Nanobody substitutions against an RNA-binding S4 domain-containing protein

The target is an RNA-binding S4 domain-containing protein from Sphingobacteriaceae.

Target sequence, possibly a single domain of the protein: MQTFTLKGEFIQMIQLLKVMNWVEHGAMAQWVVEEGLVKYNGEVDLRKRLKVKVGDIVEFDGNKVKII

Starting nanobody, numbered sequentially along the chain: EVQLVESGGGLVQAGGSLRLFCAASGFTDDNYANSWLRQAPGKRREWVALISQSGTKYYADSVKDRFTISRDNAKNTVSLQMNSLKPEDTAIYFCARIELRRPRGRPLRITYWGQGTQVTVSS

This is the structural model for those sequences.
């Protein structure tokens, strides 16, 4: 499982997907979140600007990351 | 055989309009999105617009309110209406199709690209 070290209080979901290189560009990030293809702490979440924080786990397309 | 073919590029004066077309053939998968990207000389390729399978549209800030992405499922075409064109819109425009497949439950991402069509906007 990959890890991502958070430098501030949070990272928005669509920014995380881009930073992790799990999507090719920002439009894809928005698309995959709104289509229900991203899981946040084990549950599908449709919020593009969800604030992801230390301790959270995000999953998309067979990739999984823990925020530390 | 899957194929994407762009058309509609050309030379246009600033303030003018062009409509690009992307003809798709041979595709059978059902979880996908269509997008337009562009690459100006010496620049990285940037996304311009995306339309999801359900019809939701997304635009880069630099083209919002000037460009419109559309899809005609009966004709298997995606189009990009470009209005109020500026010299900075000069680029090779590519259509792309992003497929998210899960053969036997395993994730597989495939992106198909067209060959590109040149758009040149002169002052």

All structures and outcomes here are computer predictions, reflecting how a model rates the interface rather than any measurement.

What happens when the starting nanobody takes S52R in CDR2? The substitution is predicted to be about neutral. Like the serine, the arginine lies against target W31, and it adds a salt bridge to target E34. The pose shifts, however: binder N31 and W47 gain hydrogen bonds, while binder S54 loses its bond to target E35 and binder L50 leaves target A27 and W31. Gains and losses seem to cancel, and the start remains the running best.

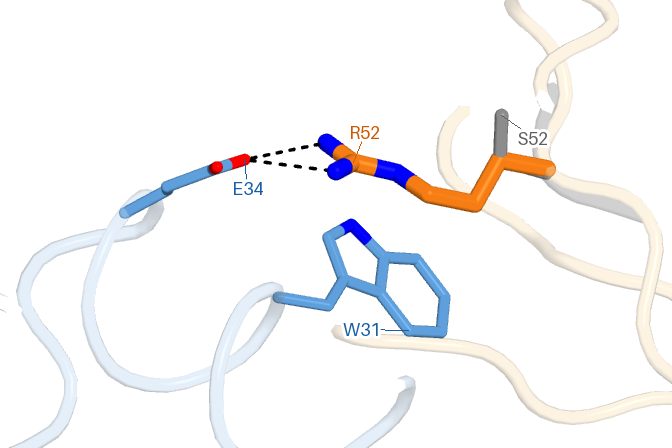
S52R beside target W31 and E34, with the old binder laid onto the new pose, the old side chain gray, the new one orange and target residues blue. Dashes in these pictures mark polar contacts in a single prediction; the text counts only contacts that most of the models share.

How does Y58R, also in CDR2, fare? The calculation disfavors it. The tyrosine rests on Q30, W31 and E34 of the target's helix and hydrogen-bonds to E34, whereas the mutant cannot be placed reliably. Arginine could in principle pair with the glutamate, but it probably makes a poor replacement for a broad, rigid ring.

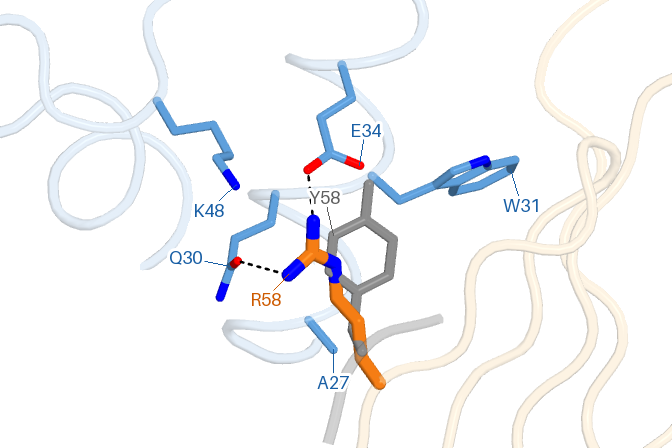
Y58R with target A27, Q30, W31, E34 and K48.

What does reversing a charge in CDR3 with R109D do? By the model, this mutant is less likely to bind. The arginine hydrogen-bonds to the backbone of target W22 and leans on target M28. No dependable pose emerges with aspartate, which is shorter and may be repelled by the nearby target E24 and D61.

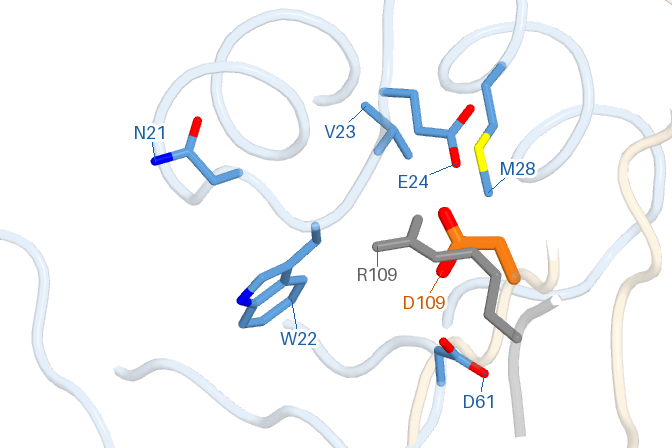
R109D laid onto the earlier pose, near target W22, E24, M28 and D61.

How does P107I in the same loop compare with the start? It is predicted to be deleterious. The proline sits against target D61, and the isoleucine's contacts are uncertain. Because proline restricts the backbone, its removal may loosen the shape of CDR3.

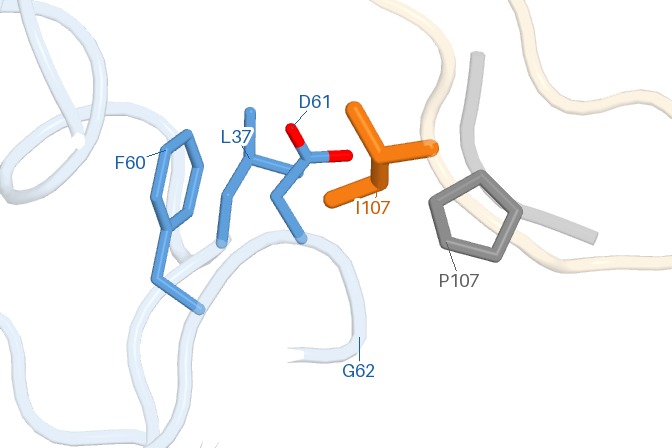
P107I with target L37, F60, D61 and G62.

What follows from combining A33F in CDR1, Y58D in CDR2 and L100Q in CDR3? The combination is disfavored by the calculation. All three original residues touch target W31, with L100 also reaching target F60, and the mutant finds no convincing pose. Crowding at 33, a negative charge at 58 near target E34, or lost hydrophobic contact at 100 could each be responsible.

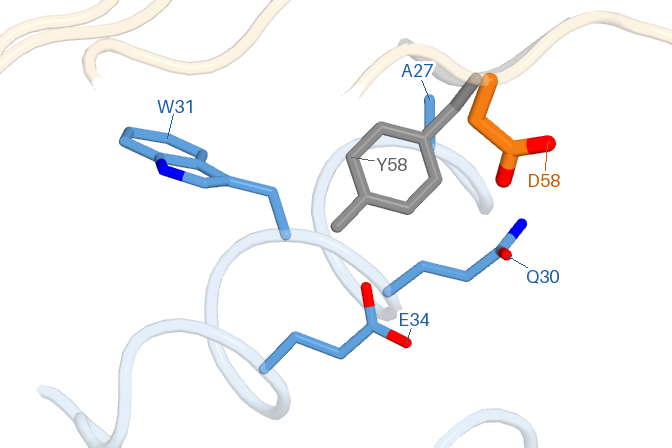
Y58D laid onto the earlier pose, beside target A27, Q30, W31 and E34.

And if S52W and Y58S in CDR2 come with T111Y in CDR3? Binding becomes less likely, by the model. Before the change, binder S52 and Y58 meet target W31, and binder T111 touches and hydrogen-bonds to target E24. Afterward the arrangement is unresolved. Two small residues grow bulky while a ring disappears, and these effects cannot be separated.

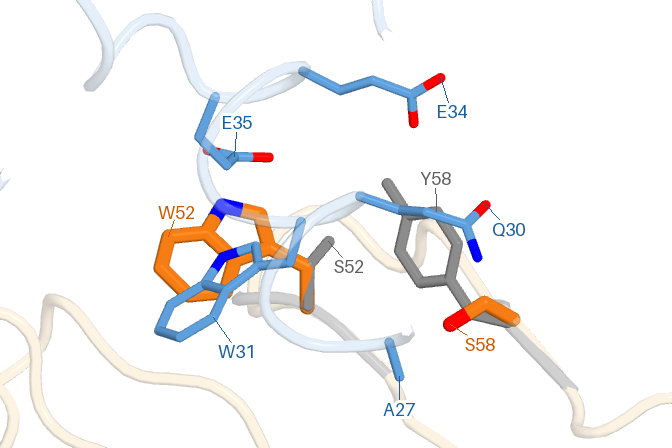
Y58S and S52W laid onto the earlier pose, near target Q30, W31, E34 and E35.

What is the effect of L50Y in CDR2 alone? The predicted effect is deleterious. The leucine fits against target A27 and W31, and the model cannot settle on a complex with tyrosine there. A larger ring with a polar tip may not suit this close, nonpolar contact.

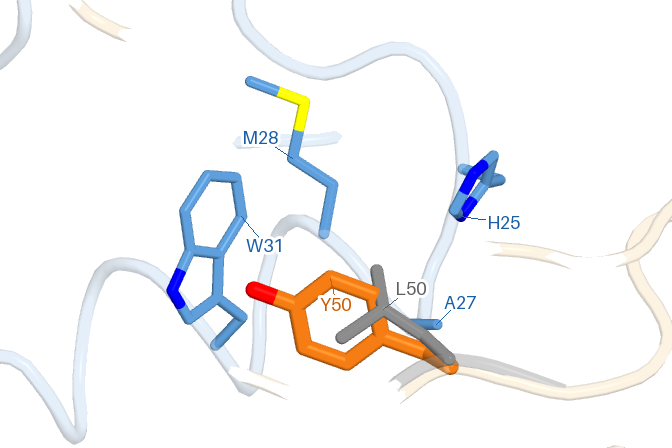
L50Y laid onto the earlier pose, with target H25, A27, M28 and W31.

How does the same exchange play out in CDR3, as L100Y? The calculation disfavors this one too. Binder L100 makes hydrophobic contact with target W31 and F60. Aromatic neighbors might seem to invite another ring, but the mutant has no trustworthy pose, perhaps because the space suits leucine's size and shape.

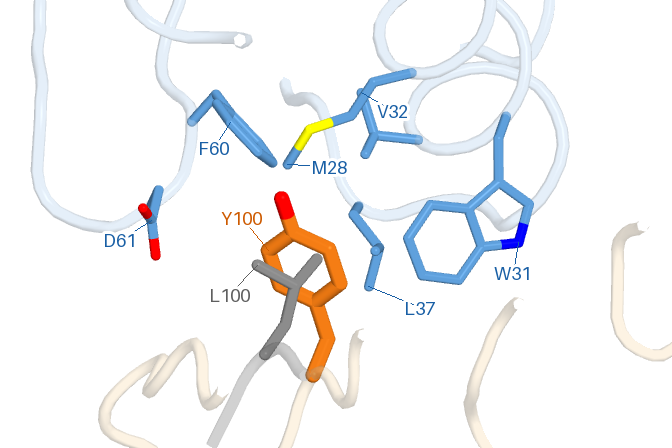
L100Y among target M28, W31, V32, L37 and F60.

Where do S52T, Y58R and R109Y together leave the design? It is less likely to bind than the start, according to the model. The original residues engage the target's helix from CDR2 and target W22 and M28 from CDR3, and their replacements cannot be located with confidence. Y58R is already disfavored alone and may be explanation enough.

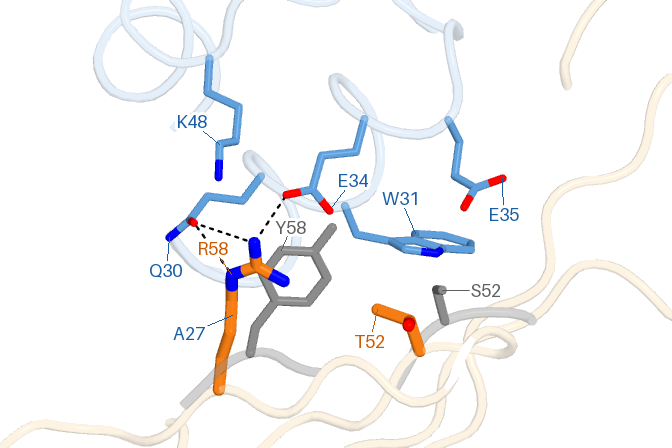
Y58R and S52T with target Q30, W31, E34 and E35.

What about T56Y in CDR2 with L108H and R109H in CDR3? This mutant is favored by the calculation and becomes the running best. Binder position 56 only grazes the target before and after. Where L108 merely brushes target D61, H108 hydrogen-bonds to its backbone. H109 gives up the arginine's bond to target W22, keeps contact with target M28, and hydrogen-bonds to target E24 and D61, with a backbone bond to D61 as well. Compact hydrogen-bonding rings plausibly suit these acidic loops, although no single substitution can take the credit.

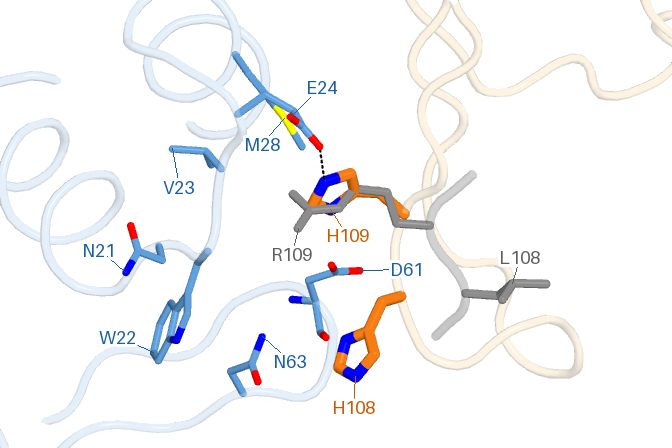
R109H and L108H with target W22, E24, M28 and D61.

With those three carried forward, what does T111N do in CDR3? It is predicted to be beneficial and joins the running best. Asparagine touches and hydrogen-bonds to target E24 just as threonine does, while binder I98 gains a contact with E24. The loop may settle more closely around the glutamate, since the contacts at 111 itself do not explain the gain.

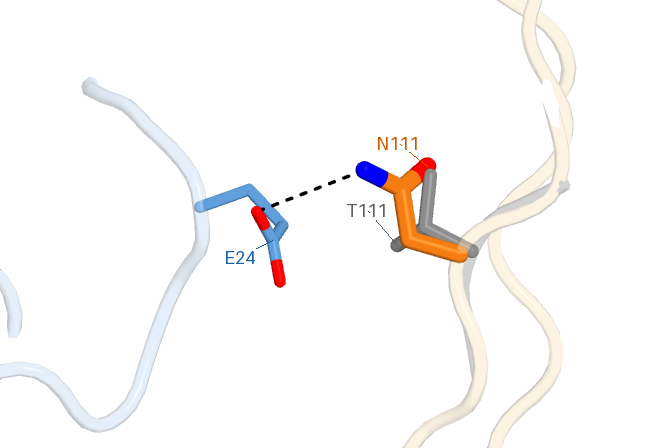
T111N beside target E24.

What happens if Y56T now restores the starting residue in CDR2? The model makes this mutant more likely to bind, so it becomes the running best. The tyrosine only skims target E35, and the threonine holds no lasting target contact, so contacts offer little explanation. The result does suggest that the earlier triple mutant owes its advantage to one or both histidines.

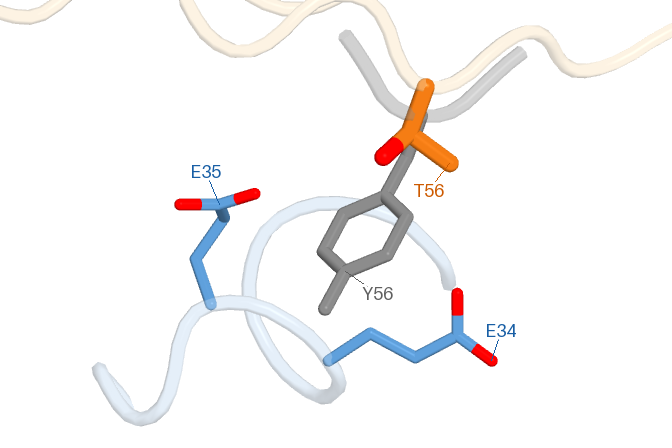
Y56T near target E34 and E35.

How does S52R behave on this background, with binder H108, H109 and N111 in place? Here it is predicted to be strongly deleterious. The serine lies against target W31, and the arginine mutant has no reliable pose. On the starting design the same substitution is neutral but shifts the pose, so the new CDR3 contacts may be incompatible with that shift.

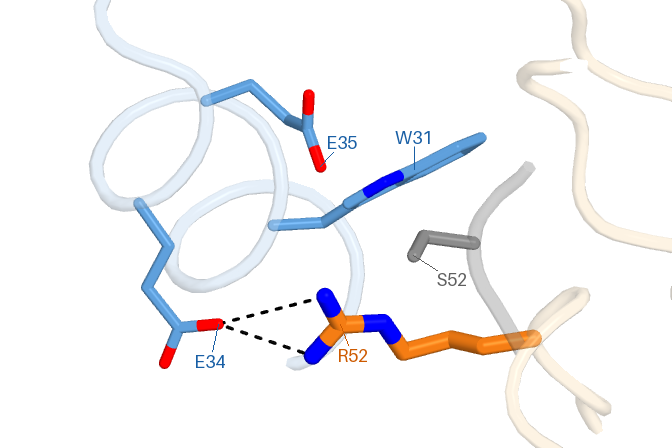
S52R with target W31, E34 and E35.

What comes of Y58N in CDR2 together with R101Q and N111H in CDR3? The calculation heavily disfavors the set. In the running best, Y58 covers part of the target's helix, R101 rests on target D61 and G62, and N111 bonds to target E24. The mutant's contacts cannot be established. Losing the tyrosine is a likely contributor, given Y58R, but the other two may matter as well.

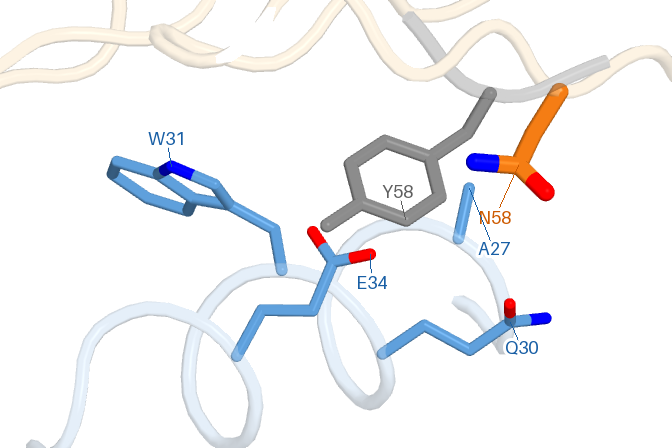
Y58N with target A27, Q30, W31 and E34.

How does the model treat L100I, a swap between isomers in CDR3? It finds binding less likely. The leucine now touches target W31 and L37, whereas isoleucine touches W31 and F60. Meanwhile binder R101 loses its packing against target D61 and G62, as does binder H109 against D61. Branching closer to the backbone may nudge the loop and disturb these other contacts.

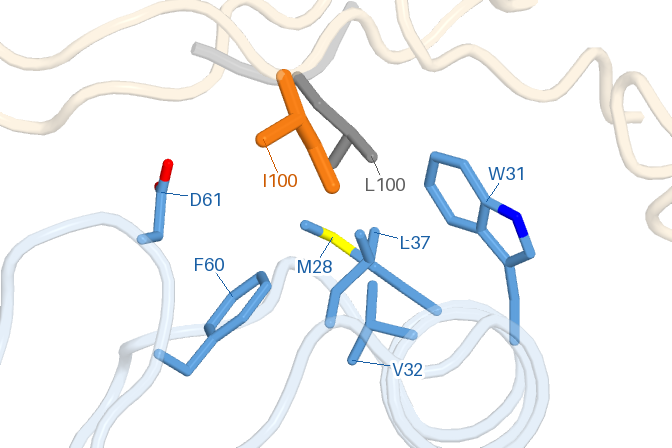
L100I among target W31, L37, F60 and D61.

What does S35L, at the end of CDR1, bring? The mutant is far less likely to bind, by the model. The serine makes only a glancing contact with target H25, and leucine yields no well-defined complex. So slight a contact does not explain the loss, though there may be too little room for a larger side chain.

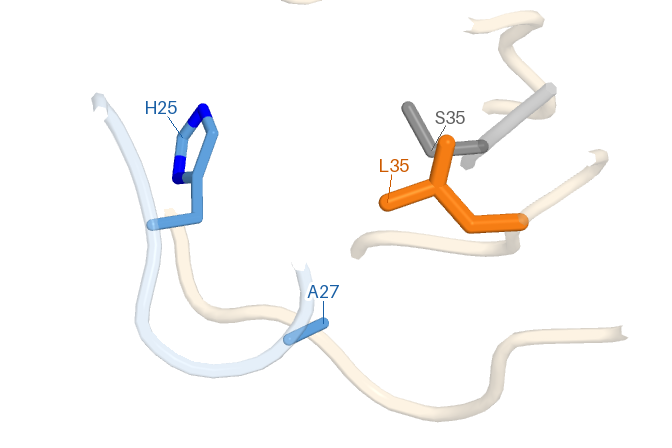
S35L near target H25 and A27.

What results from trading one ring for another in CDR3 with H109Y? The prediction is sharply deleterious. The histidine nestles against target E24, M28 and D61 and hydrogen-bonds to both acidic residues, while the tyrosine mutant cannot be positioned with any certainty. Tyrosine is longer and lacks the ring nitrogens, so it probably cannot bridge the same partners.

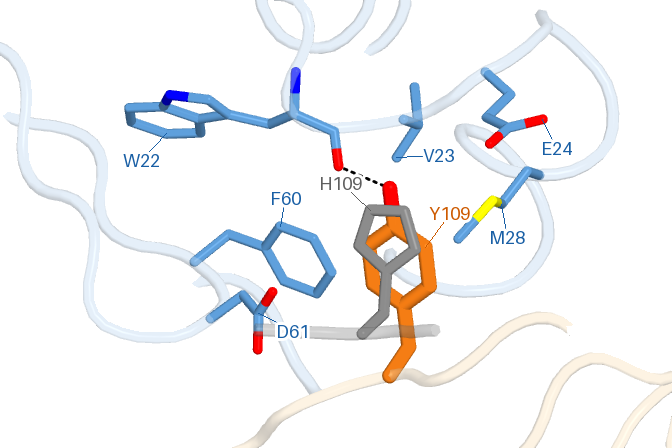
H109Y with target W22, E24, M28 and D61.

The best design overall carries L108H, R109H and T111N, with binder position 56 back at threonine. By the model it is far more likely to bind than the start, and its interface is predicted with confidence.

Its sequence: EVQLVESGGGLVQAGGSLRLFCAASGFTDDNYANSWLRQAPGKRREWVALISQSGTKYYADSVKDRFTISRDNAKNTVSLQMNSLKPEDTAIYFCARIELRRPRGRPHHINYWGQGTQVTVSS

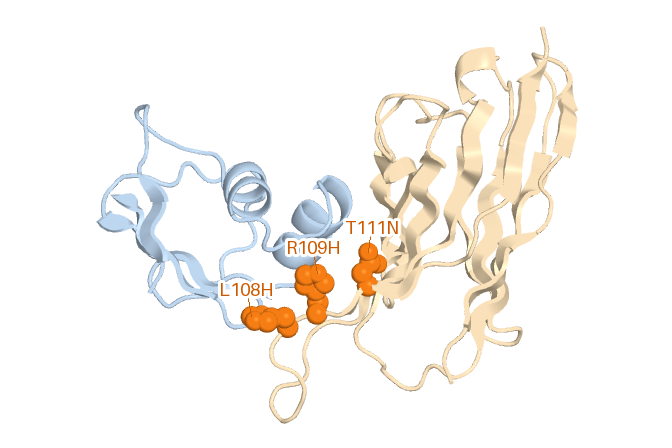
The whole final complex, with the target pale blue, the binder pale orange and the side chains that differ from the start as orange spheres.

The predictions favor a binder that fits closely around the target's helix at W31. Binder A33, L50, S52, Y58, I98 and L100 all touch that tryptophan, flanked by framework W47 on target H25 to A27 and by S54 bonding to target E35. Among the residues tried, the preference is for tyrosine at 58, leucine at 50 and 100, and small serines at 35 and 52.

At the target's acidic loop residues E24 and D61, the predictions favor compact hydrogen-bonding side chains in CDR3: histidines at 108 and 109, taken as a pair, and asparagine at 111, with R101 and P107 retained. They argue against added bulk around target W31, replacing binder Y58, changing the branching at 100, and placing aspartate or tyrosine at 109.